The site addressed here on the archaeal large ribosomal subunit protein eL18 poses a problem of mixed chemistry. Its largely helical surface sets aliphatic side chains among arginines, glutamates and other polar residues, so a binder must cover nonpolar carbon while leaving the neighbouring charges paired or solvated. The binder is a 117-residue nanobody (VHH). Every structure described is a prediction, and every binding outcome is computed rather than measured.

Target sequence: MRKSRKNVVILGIIEDIIKRSHRDNSKMWREIARRLSRSASRSAEVNISRIARYTSESDVVAVPGKVLGSGIINHKVTVAAYAFSKKAREKIMNSGGECLSLTELAGRIPEGKGIRIME

Starting nanobody: QVQLVESGGGLVQPGGSLRLSCAASRSLNGFFEMGWYRQAPGKERESVASHFIAGITFYADSVKGRFTISRDNAKNTVYLQMNSLKPEDTAVYYCTTESFDSEPESWGQGTQVTVSS

Here is the predicted structure of the unmutated complex.
């Protein structure tokens, strides 16, 4: 077995999502785990502007990486990610949305139905 | 596309053991998952064991405790150690892989395992 060069925290999240995806037979959560497992240079970084452009009111989005604070959003979305910048979290919350960890969203929607993957 | 070659199948008595090998044409470090499936006559193909990154493994309930998936990165080979074999384990066993990238999954040609007196 070869261990990832990712830090211990992200490895724990990846392991949890793999286990959940297998238990719940979810291709969506398996895909999130696969994308999270990529090298750090290939990690997703998604700005608020991109979320705003490609989502509508009450959409649910999973980001296999980090959400950054550039841009404006004027509608409510539920966003799950590995990490949020302070500014990104503020903007999502101020528009009535939610910021979740990937494991929190997997607990809420185990099969991953209706969730859009963004990167 | 990766080439997968299974070997190690054969005829064995109930209670016996076999070790299947799956040789990959490239480094195992490029795979998110490597796994074993089996298909018995008249049945659908089913997952037997999976080996993910970071040593995460899963087993079908019917083989848990009897089968062990492992890998040898130096040899680009994945193994399935099958102990306490039962007639119900008779099937063609297939090795599969999934890369970290959006490539189609790859499958080997299969190796026959027959468990009978």
């Amino acid at each position: 077995m070869r261990k990832s060069r990712k830090n211990v925290v992200i490895l724990g999240i990846i392991e949890d999502i793999i286990k959940r995806s297998h238990r719940d037979n979810s291709k969506m959560w398996r895909e999130i785990a696969r994308r999270l497992s990529r090298s750090a240079s290939r990690s997703a970084e998604v700005n608020i502007s991109r979320i705003a452009r490609y989502t509508s009111e009450s959409d649910v989005v999973a980001v296999p990486g980090k959400v950054l604070g550039s841009g404006i959003i004027n509608h409510k979305v539920t966003v799950a990610a590995y990490a949020f910048s302070k500014k990104a979290r503020e903007k999502i919350m101020n528009s009535g949305g939610e910021c979740l960890s990937l494991t929190e969203l997997a607990g809420r929607i185990p099969e991953g139905k209706g969730i859009r993957i963004m990167e | 596309q990766v080439q997968l070659v299974e070997s190690g199948g054969g005829l064995v008595q109930p209670g016996g053991s076999l070790r299947l090998s799956c040789a990959a044409s490239r480094s195992l470090n490029g795979f998110f998952e490597m796994g074993w499936y089996r298909q018995a006559p008249g049945k659908e193909r089913e997952s037997v064991a999976s080996h993910f990154i970071a040593g995460i493994t899963f087993y079908a309930d019917s083989v848990k405790g009897r089968f062990t998936i492992s890998r040898d990165n130096a040899k680009n080979t994945v193994y399935l150690q099958m102990n306490s074999l039962k007639p119900e384990d008779t099937a063609v066993y297939y090795c599969t892989t999934e890369s970290f990238d959006s490539e189609p999954e790859s499958w080997g040609q299969g190796t026959q395992v027959t468990v009978s007196s």

Numbering is sequential along each chain and follows no antibody scheme. In the starting design, which is the first running best, binder F32 in CDR1 rests against target I18, R30, A33, R34 and S37. Binder F52, I56 and F58 in CDR2 gather around target I18, while binder E33 in CDR1 and E98 and D101 in CDR3 pair with target arginines. All changes are made in the binder.

The candidate with F32→I, E33→A, F52→V and I53→Y behaves in prediction as a severely compromised binder. It removes the rings of binder F32 and F52 from target I18 and R30, along with the salt bridge from binder E33 to that arginine. No reliable binding geometry emerges, so the new contacts are unknown.

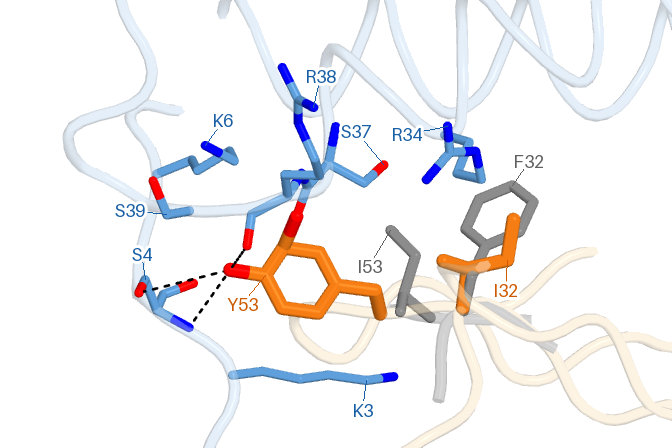
Binder changes F32→I and I53→Y, with old side chains in gray, new ones in orange, and target residues including K3, R34, S37 and R38 in blue. Each close-up shows one of several predicted models, with close polar atoms joined by dashes; some don't hold up in repeat predictions, and the text doesn't count them.

For F32→L, I56→V, D101→S and S102→G, the computed call is far worse. Two nonpolar side chains that meet target I18 become smaller, and serine cannot reproduce the salt bridge from binder D101 to target R42. This candidate also cannot be placed with confidence.

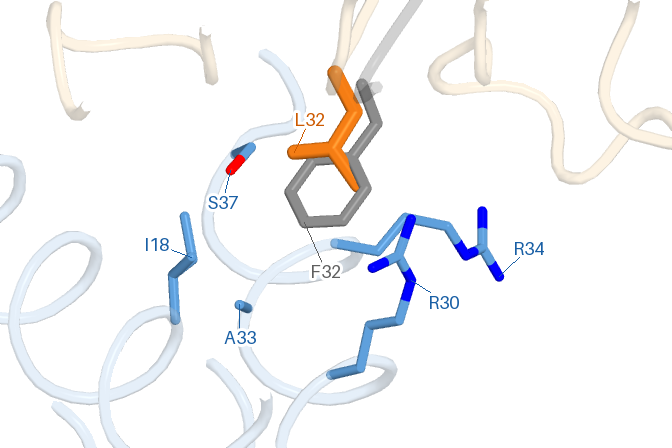
Binder change F32→L with target I18, R30, A33, R34 and S37.

Under N29→K, F32→A, E33→L and F58→T, predicted affinity for the target goes down sharply. The binder gives up the broadly engaged ring at 32, an acid paired with target R30, and the ring lying along target I18, K19 and H22. Its placement is too uncertain to show what replaces them.

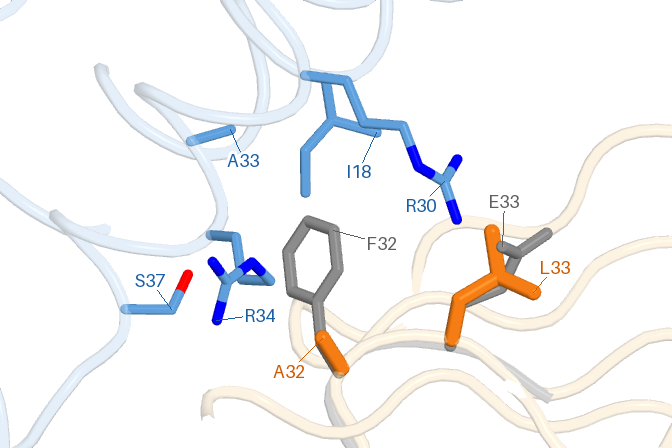
Binder changes F32→A and E33→L, laid onto the earlier design's pose, with target I18, R30 and R34.

If F32→L, D101→S and S102→R are introduced, binding is expected to weaken greatly. No dependable pose is found. Besides losing the ring at 32, the binder drops an acid and adds an arginine near target R34, R38 and R42, where charge repulsion is plausible.

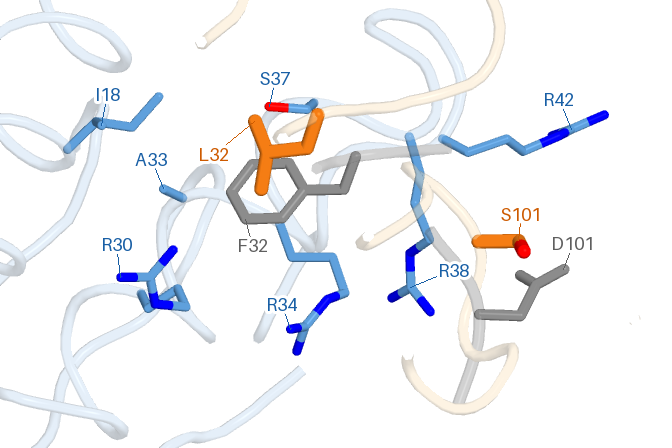
Binder changes F32→L and D101→S with target I18, R34, R38 and R42.

Within the binder, A54→L and E103→G greatly increase predicted affinity. Binder A54 only grazes target M1, whereas the longer leucine lies against target E15, probably covering more of the helix. Position 103 has no persistent contact before or after, although glycine could alter the flexibility of CDR3. Their contributions cannot be separated, and both enter the running best.

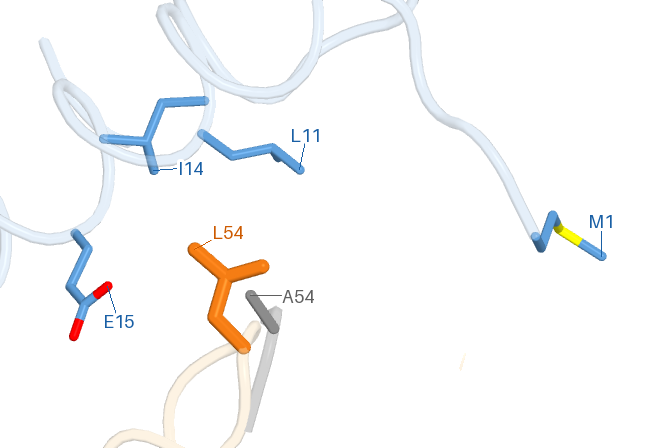
Binder change A54→L with target M1, L11, I14 and E15.

The candidate with F58→L and S102→N is modelled as a weaker binder than the running best. Leucine keeps target K19 and H22 but no longer reaches I18, and binder L54 moves from target E15 to L11. A new hydrogen bond from the asparagine to target R34 apparently does not compensate.

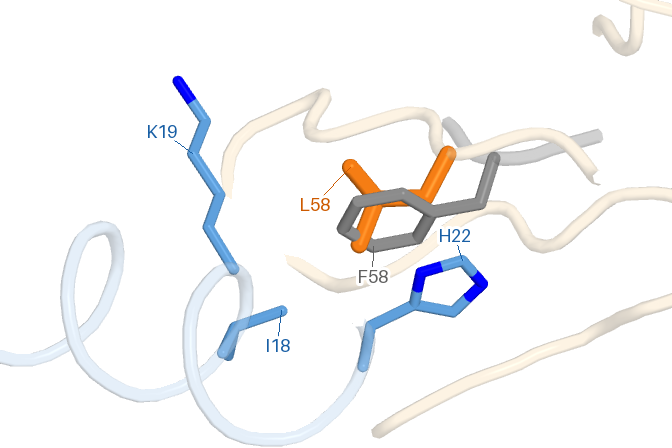
Binder change F58→L with target I18, K19 and H22.

For S99→D, F100→L and D101→E, the computed call is better. Glutamate preserves the backbone hydrogen bond to target R34 and the salt bridge to R42, and its extra methylene may explain new packing against target R38. Leucine still meets target R34 and S37, though a backbone hydrogen bond to R38 disappears. The new aspartate only brushes target R34 but adds negative charge near a basic patch. All three changes are carried forward.

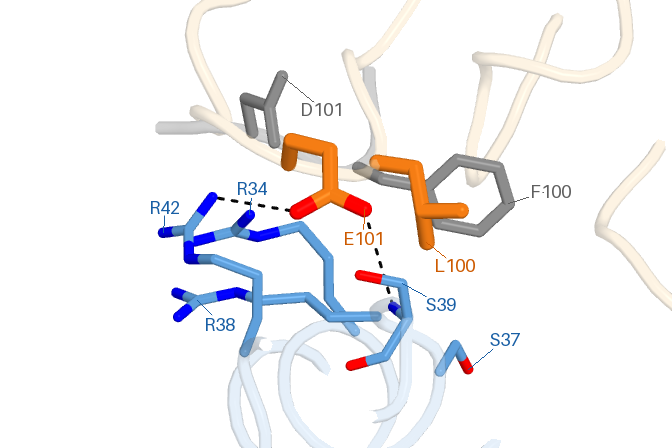
Binder changes F100→L and D101→E with target R34, S37, R38 and R42.

Under N29→L, E33→A, S102→T and P104→R, predicted affinity goes up. The contacts do not explain why: alanine forfeits a salt bridge to target R30, and the other three positions make little or no contact. That bridge may be dispensable because binder E98 also pairs with target R30. This candidate becomes the running best.

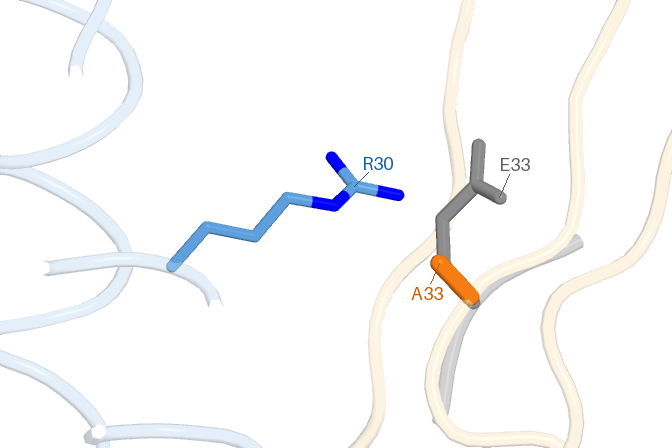
Binder change E33→A with target R30.

If F32→L and I56→Y are introduced, binding is predicted to weaken greatly. Where phenylalanine spans target I18, A33, R34 and S37, leucine retains only R34, and the tyrosine trades target E15 for K19. Binder E98 also loses its salt bridge and packing with target R34, suggesting that the ring at 32 helps position this arginine.

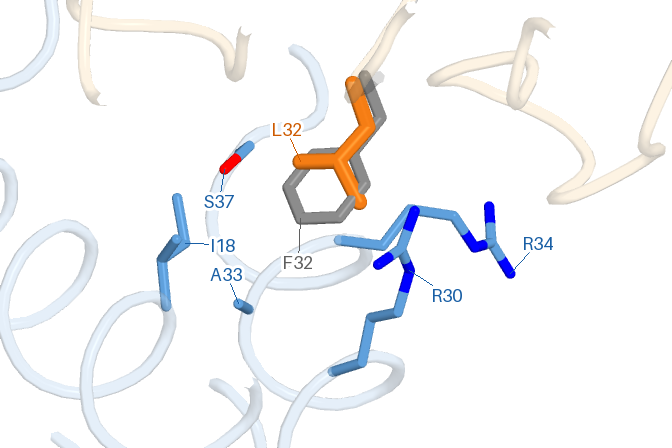
Binder change F32→L with target I18, R30, A33, R34 and S37.

Together, F32→D, I53→L, I56→T and F58→E sharply decrease the binder's modelled affinity. The nanobody adopts a different pose, with the aspartate paired to target K3, the leucine and threonine hydrogen-bonded to target E15, and the glutamate against target K19 and R23. All four positions leave target I18, as might be expected when a nonpolar face turns largely polar.

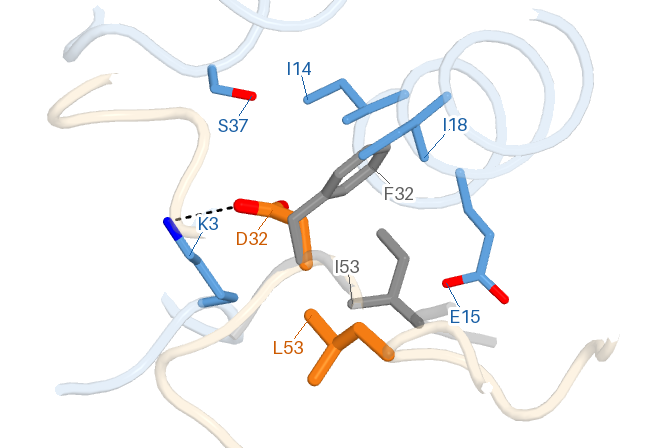
Binder changes F32→D and I53→L, with the old binder laid onto the new pose, beside target K3, E15 and I18.

The candidate with L54→Y, D99→S, L100→H and E101→L behaves as a compromised binder in prediction. Leucine still touches target R42 but cannot form the former salt bridge. Tyrosine exchanges target E15 for L11, and histidine gains a hydrogen bond to target S37 as binder F32 loses that residue. Removing two acids near the target's arginines is a plausible cost.

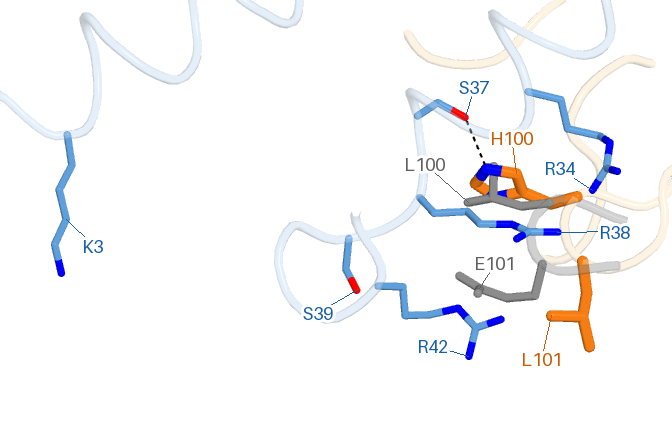
Binder changes L100→H and E101→L with target R34, S37, R38 and R42.

For F52→Y, E98→T, E101→L and G103→Y, the predicted call is far worse. The salt bridges to target R30, R34 and R42 all vanish. Binder Y52 and T98 form hydrogen bonds to target H22 and R30, respectively, and binder Y103 leans on target R34, but these neutral contacts seem a poor substitute for charge pairing.

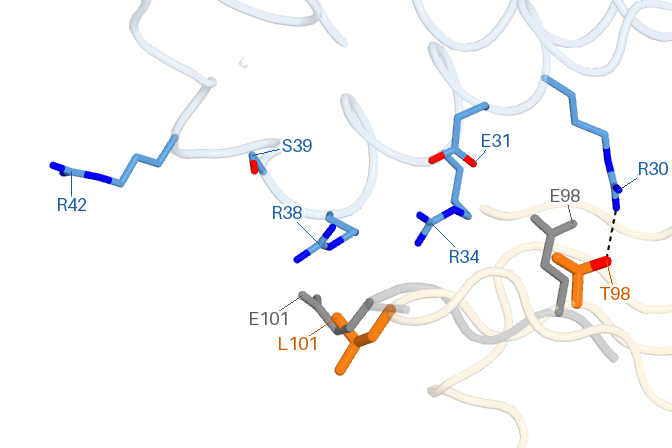
Binder changes E101→L and E98→T with target R30, E31, R34 and R42.

Under F32→V and L100→F, computed affinity falls steeply. Valine reaches only target R34, while binder E98 disengages from that arginine and binder E101 from target R38. The restored phenylalanine lies against target S37 and R38. Because it is present in earlier running bests, the small side chain at 32 is the likelier cause.

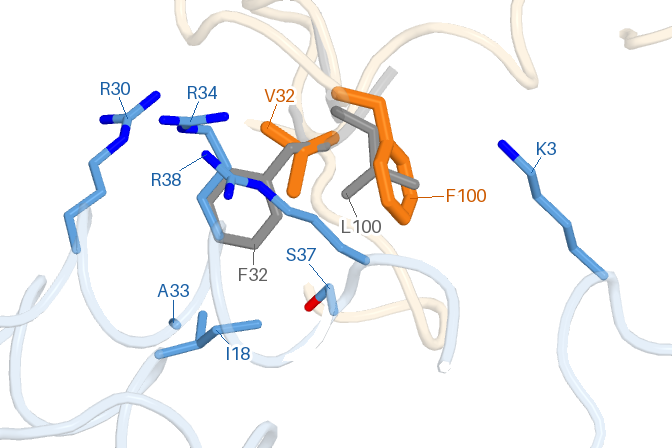
Binder changes L100→F and F32→V with target I18, R34, S37 and R38.

If F32→L, F58→I, D99→N and G103→L are introduced, binding is expected to become much weaker. Neither aliphatic replacement for a phenylalanine reaches target I18, and binder L32 also misses target A33 and S37. Binder L103 gains contact with target E31 and R34, which apparently cannot make up for the missing rings.

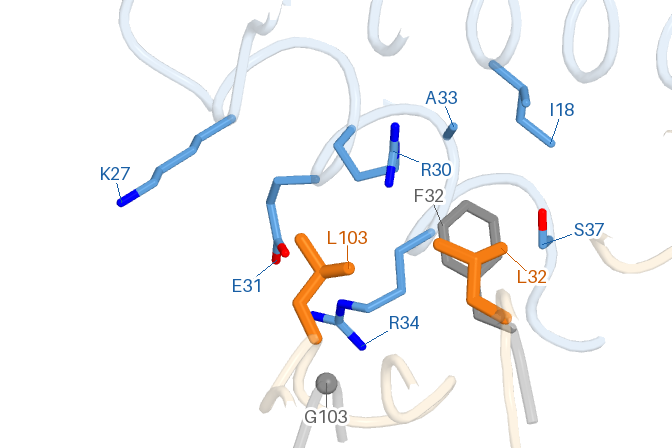
Binder changes F32→L and G103→L with target I18, R30, E31 and R34.

Within the binder, I56→Y, E98→T, T102→I and G103→A greatly decrease predicted affinity. Threonine makes no lasting contact where glutamate bridges target R30 and R34. The binding orientation changes, and the tyrosine leaves target I18 to engage E15, K19 and H22. Either the lost charge or the added bulk could be responsible, even with binder F32 intact.

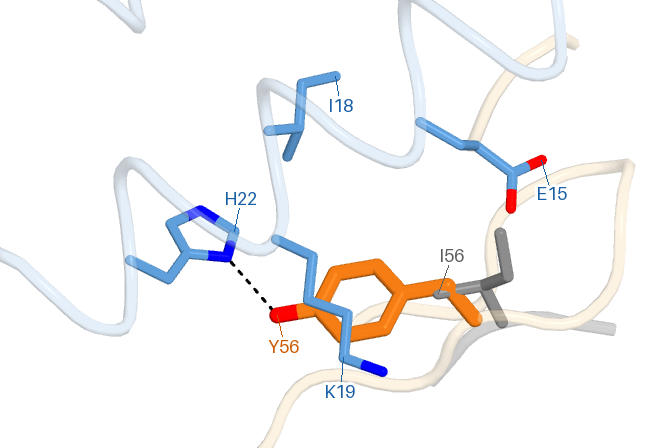
Binder change I56→Y, with the old binder laid onto the new pose, beside target E15, I18, K19 and H22.

The candidate with I53→Q, I56→V and F58→A is computed to be a poorer binder. Glutamine only skims target I18, against which isoleucine sits, and alanine keeps target H22 but loses I18 and K19. Valine retains the old contacts and adds target K19, so the loss more likely reflects thinner nonpolar cover from binder positions 53 and 58.

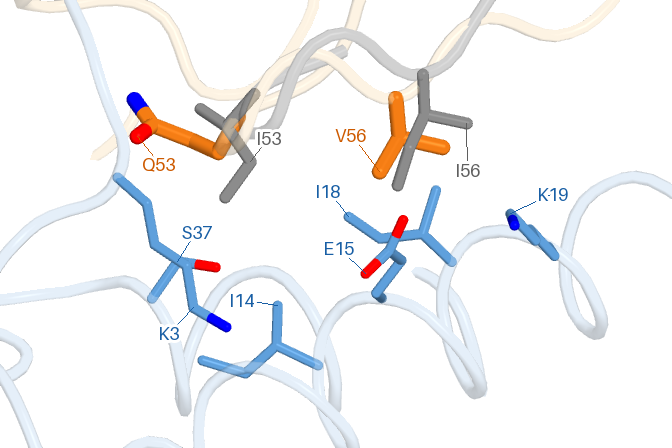
Binder changes I56→V and I53→Q with target E15, I18, K19 and S37.

For F52→H, I56→P and D99→E, the modelled call is worse. Histidine stays on target I18 and hydrogen-bonds to R30 where phenylalanine packs. Proline trades target E15 for K19, binder L54 moves from target I14 and E15 to S37, and position 99 remains peripheral. Proline's constrained backbone may be reshaping CDR2.

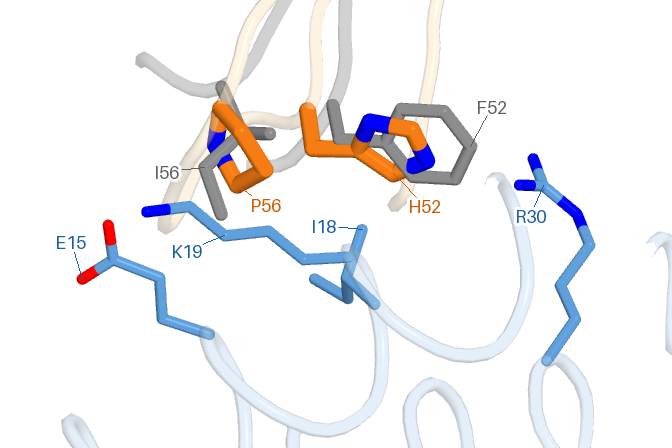
Binder changes I56→P and F52→H with target E15, I18, K19 and R30.

Under F32→W, D99→N and E101→I, predicted affinity drops sharply. Tryptophan covers much the same surface as phenylalanine, gaining target R30 and losing S37. Isoleucine adds a backbone hydrogen bond to target R38 but gives up the salt bridge to R42. The loss of two acids may therefore matter as much as the larger ring.

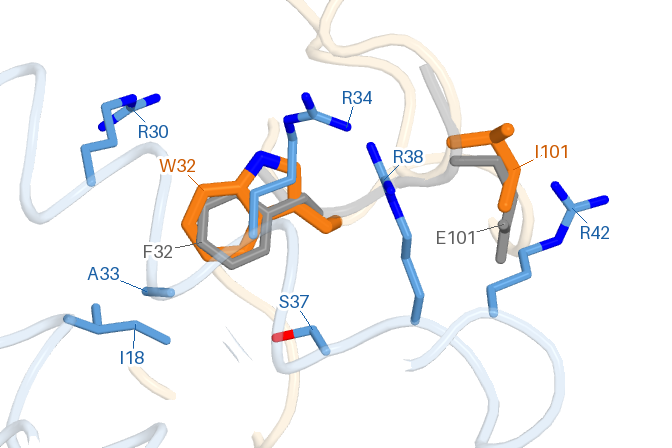
Binder changes F32→W and E101→I with target I18, R30, R34 and R42.

If F32→D, L54→I and L100→E are introduced, binding is predicted to weaken severely. The pose shifts, with the aspartate pairing to target R30, the glutamate to target R2, and the isoleucine touching target S4, I14 and S37. Binder positions 32 and 56 both lose target I18, suggesting that extra salt bridges do not replace this nonpolar packing.

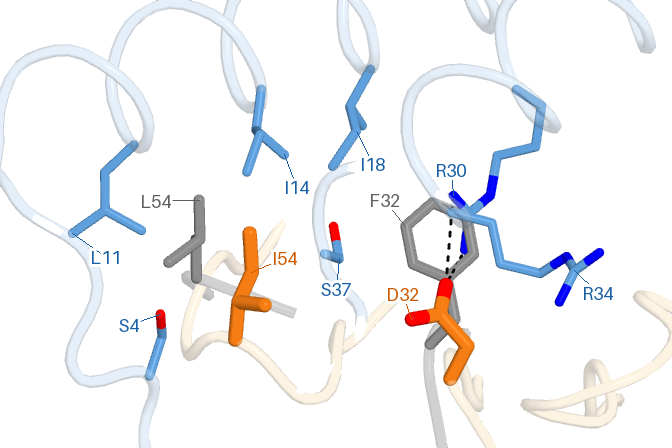
Binder changes F32→D and L54→I with target S4, I14, I18, R30 and R34.

The best design overall carries N29→L, E33→A, A54→L, S99→D, F100→L, D101→E, S102→T, E103→G and P104→R. It is predicted to bind far better than the starting nanobody, and its interface is modelled with confidence.

Final nanobody: QVQLVESGGGLVQPGGSLRLSCAASRSLLGFFAMGWYRQAPGKERESVASHFILGITFYADSVKGRFTISRDNAKNTVYLQMNSLKPEDTAVYYCTTEDLETGRESWGQGTQVTVSS

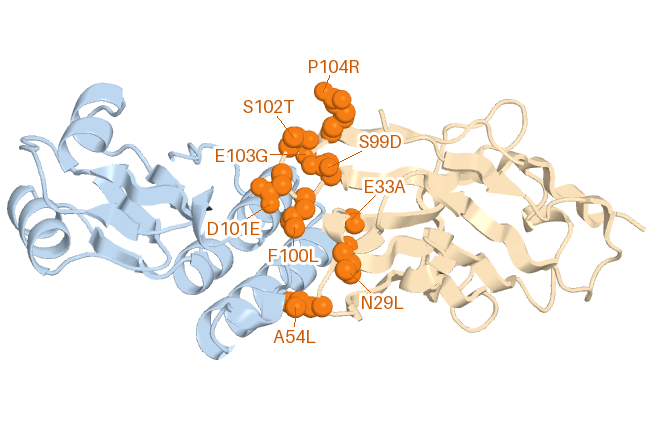
The whole final complex, with the target in pale blue, the binder in pale orange, and side chains that differ from the start as orange spheres.

The predictions favor a binder that surrounds target I18 with nonpolar side chains and meets the adjacent arginines with acids. Since no change is tested alone, each positional preference is an inference. Phenylalanine at binder position 32 links the two regions, and every candidate that replaces it, whether with an aliphatic residue, aspartate or tryptophan, fares far worse. In CDR2, the favored arrangement places the rings of F52 and F58 and the branched chains of I53 and I56 against target I18, with binder L54 extending to target I14 and E15.

In CDR3, the predictions favor glutamate at 98 for target R30 and R34, glutamate at 101 for target R38 and R42, and leucine at 100 against target S37, with the backbones of 100 and 101 hydrogen-bonded to target R34. An acid at binder position 33 appears unnecessary. They disfavor shrinking the side chains around target I18 or making them polar, placing tyrosine or proline at binder position 56, and neutralizing binder position 98 or 101, even where the replacement offers a new hydrogen bond.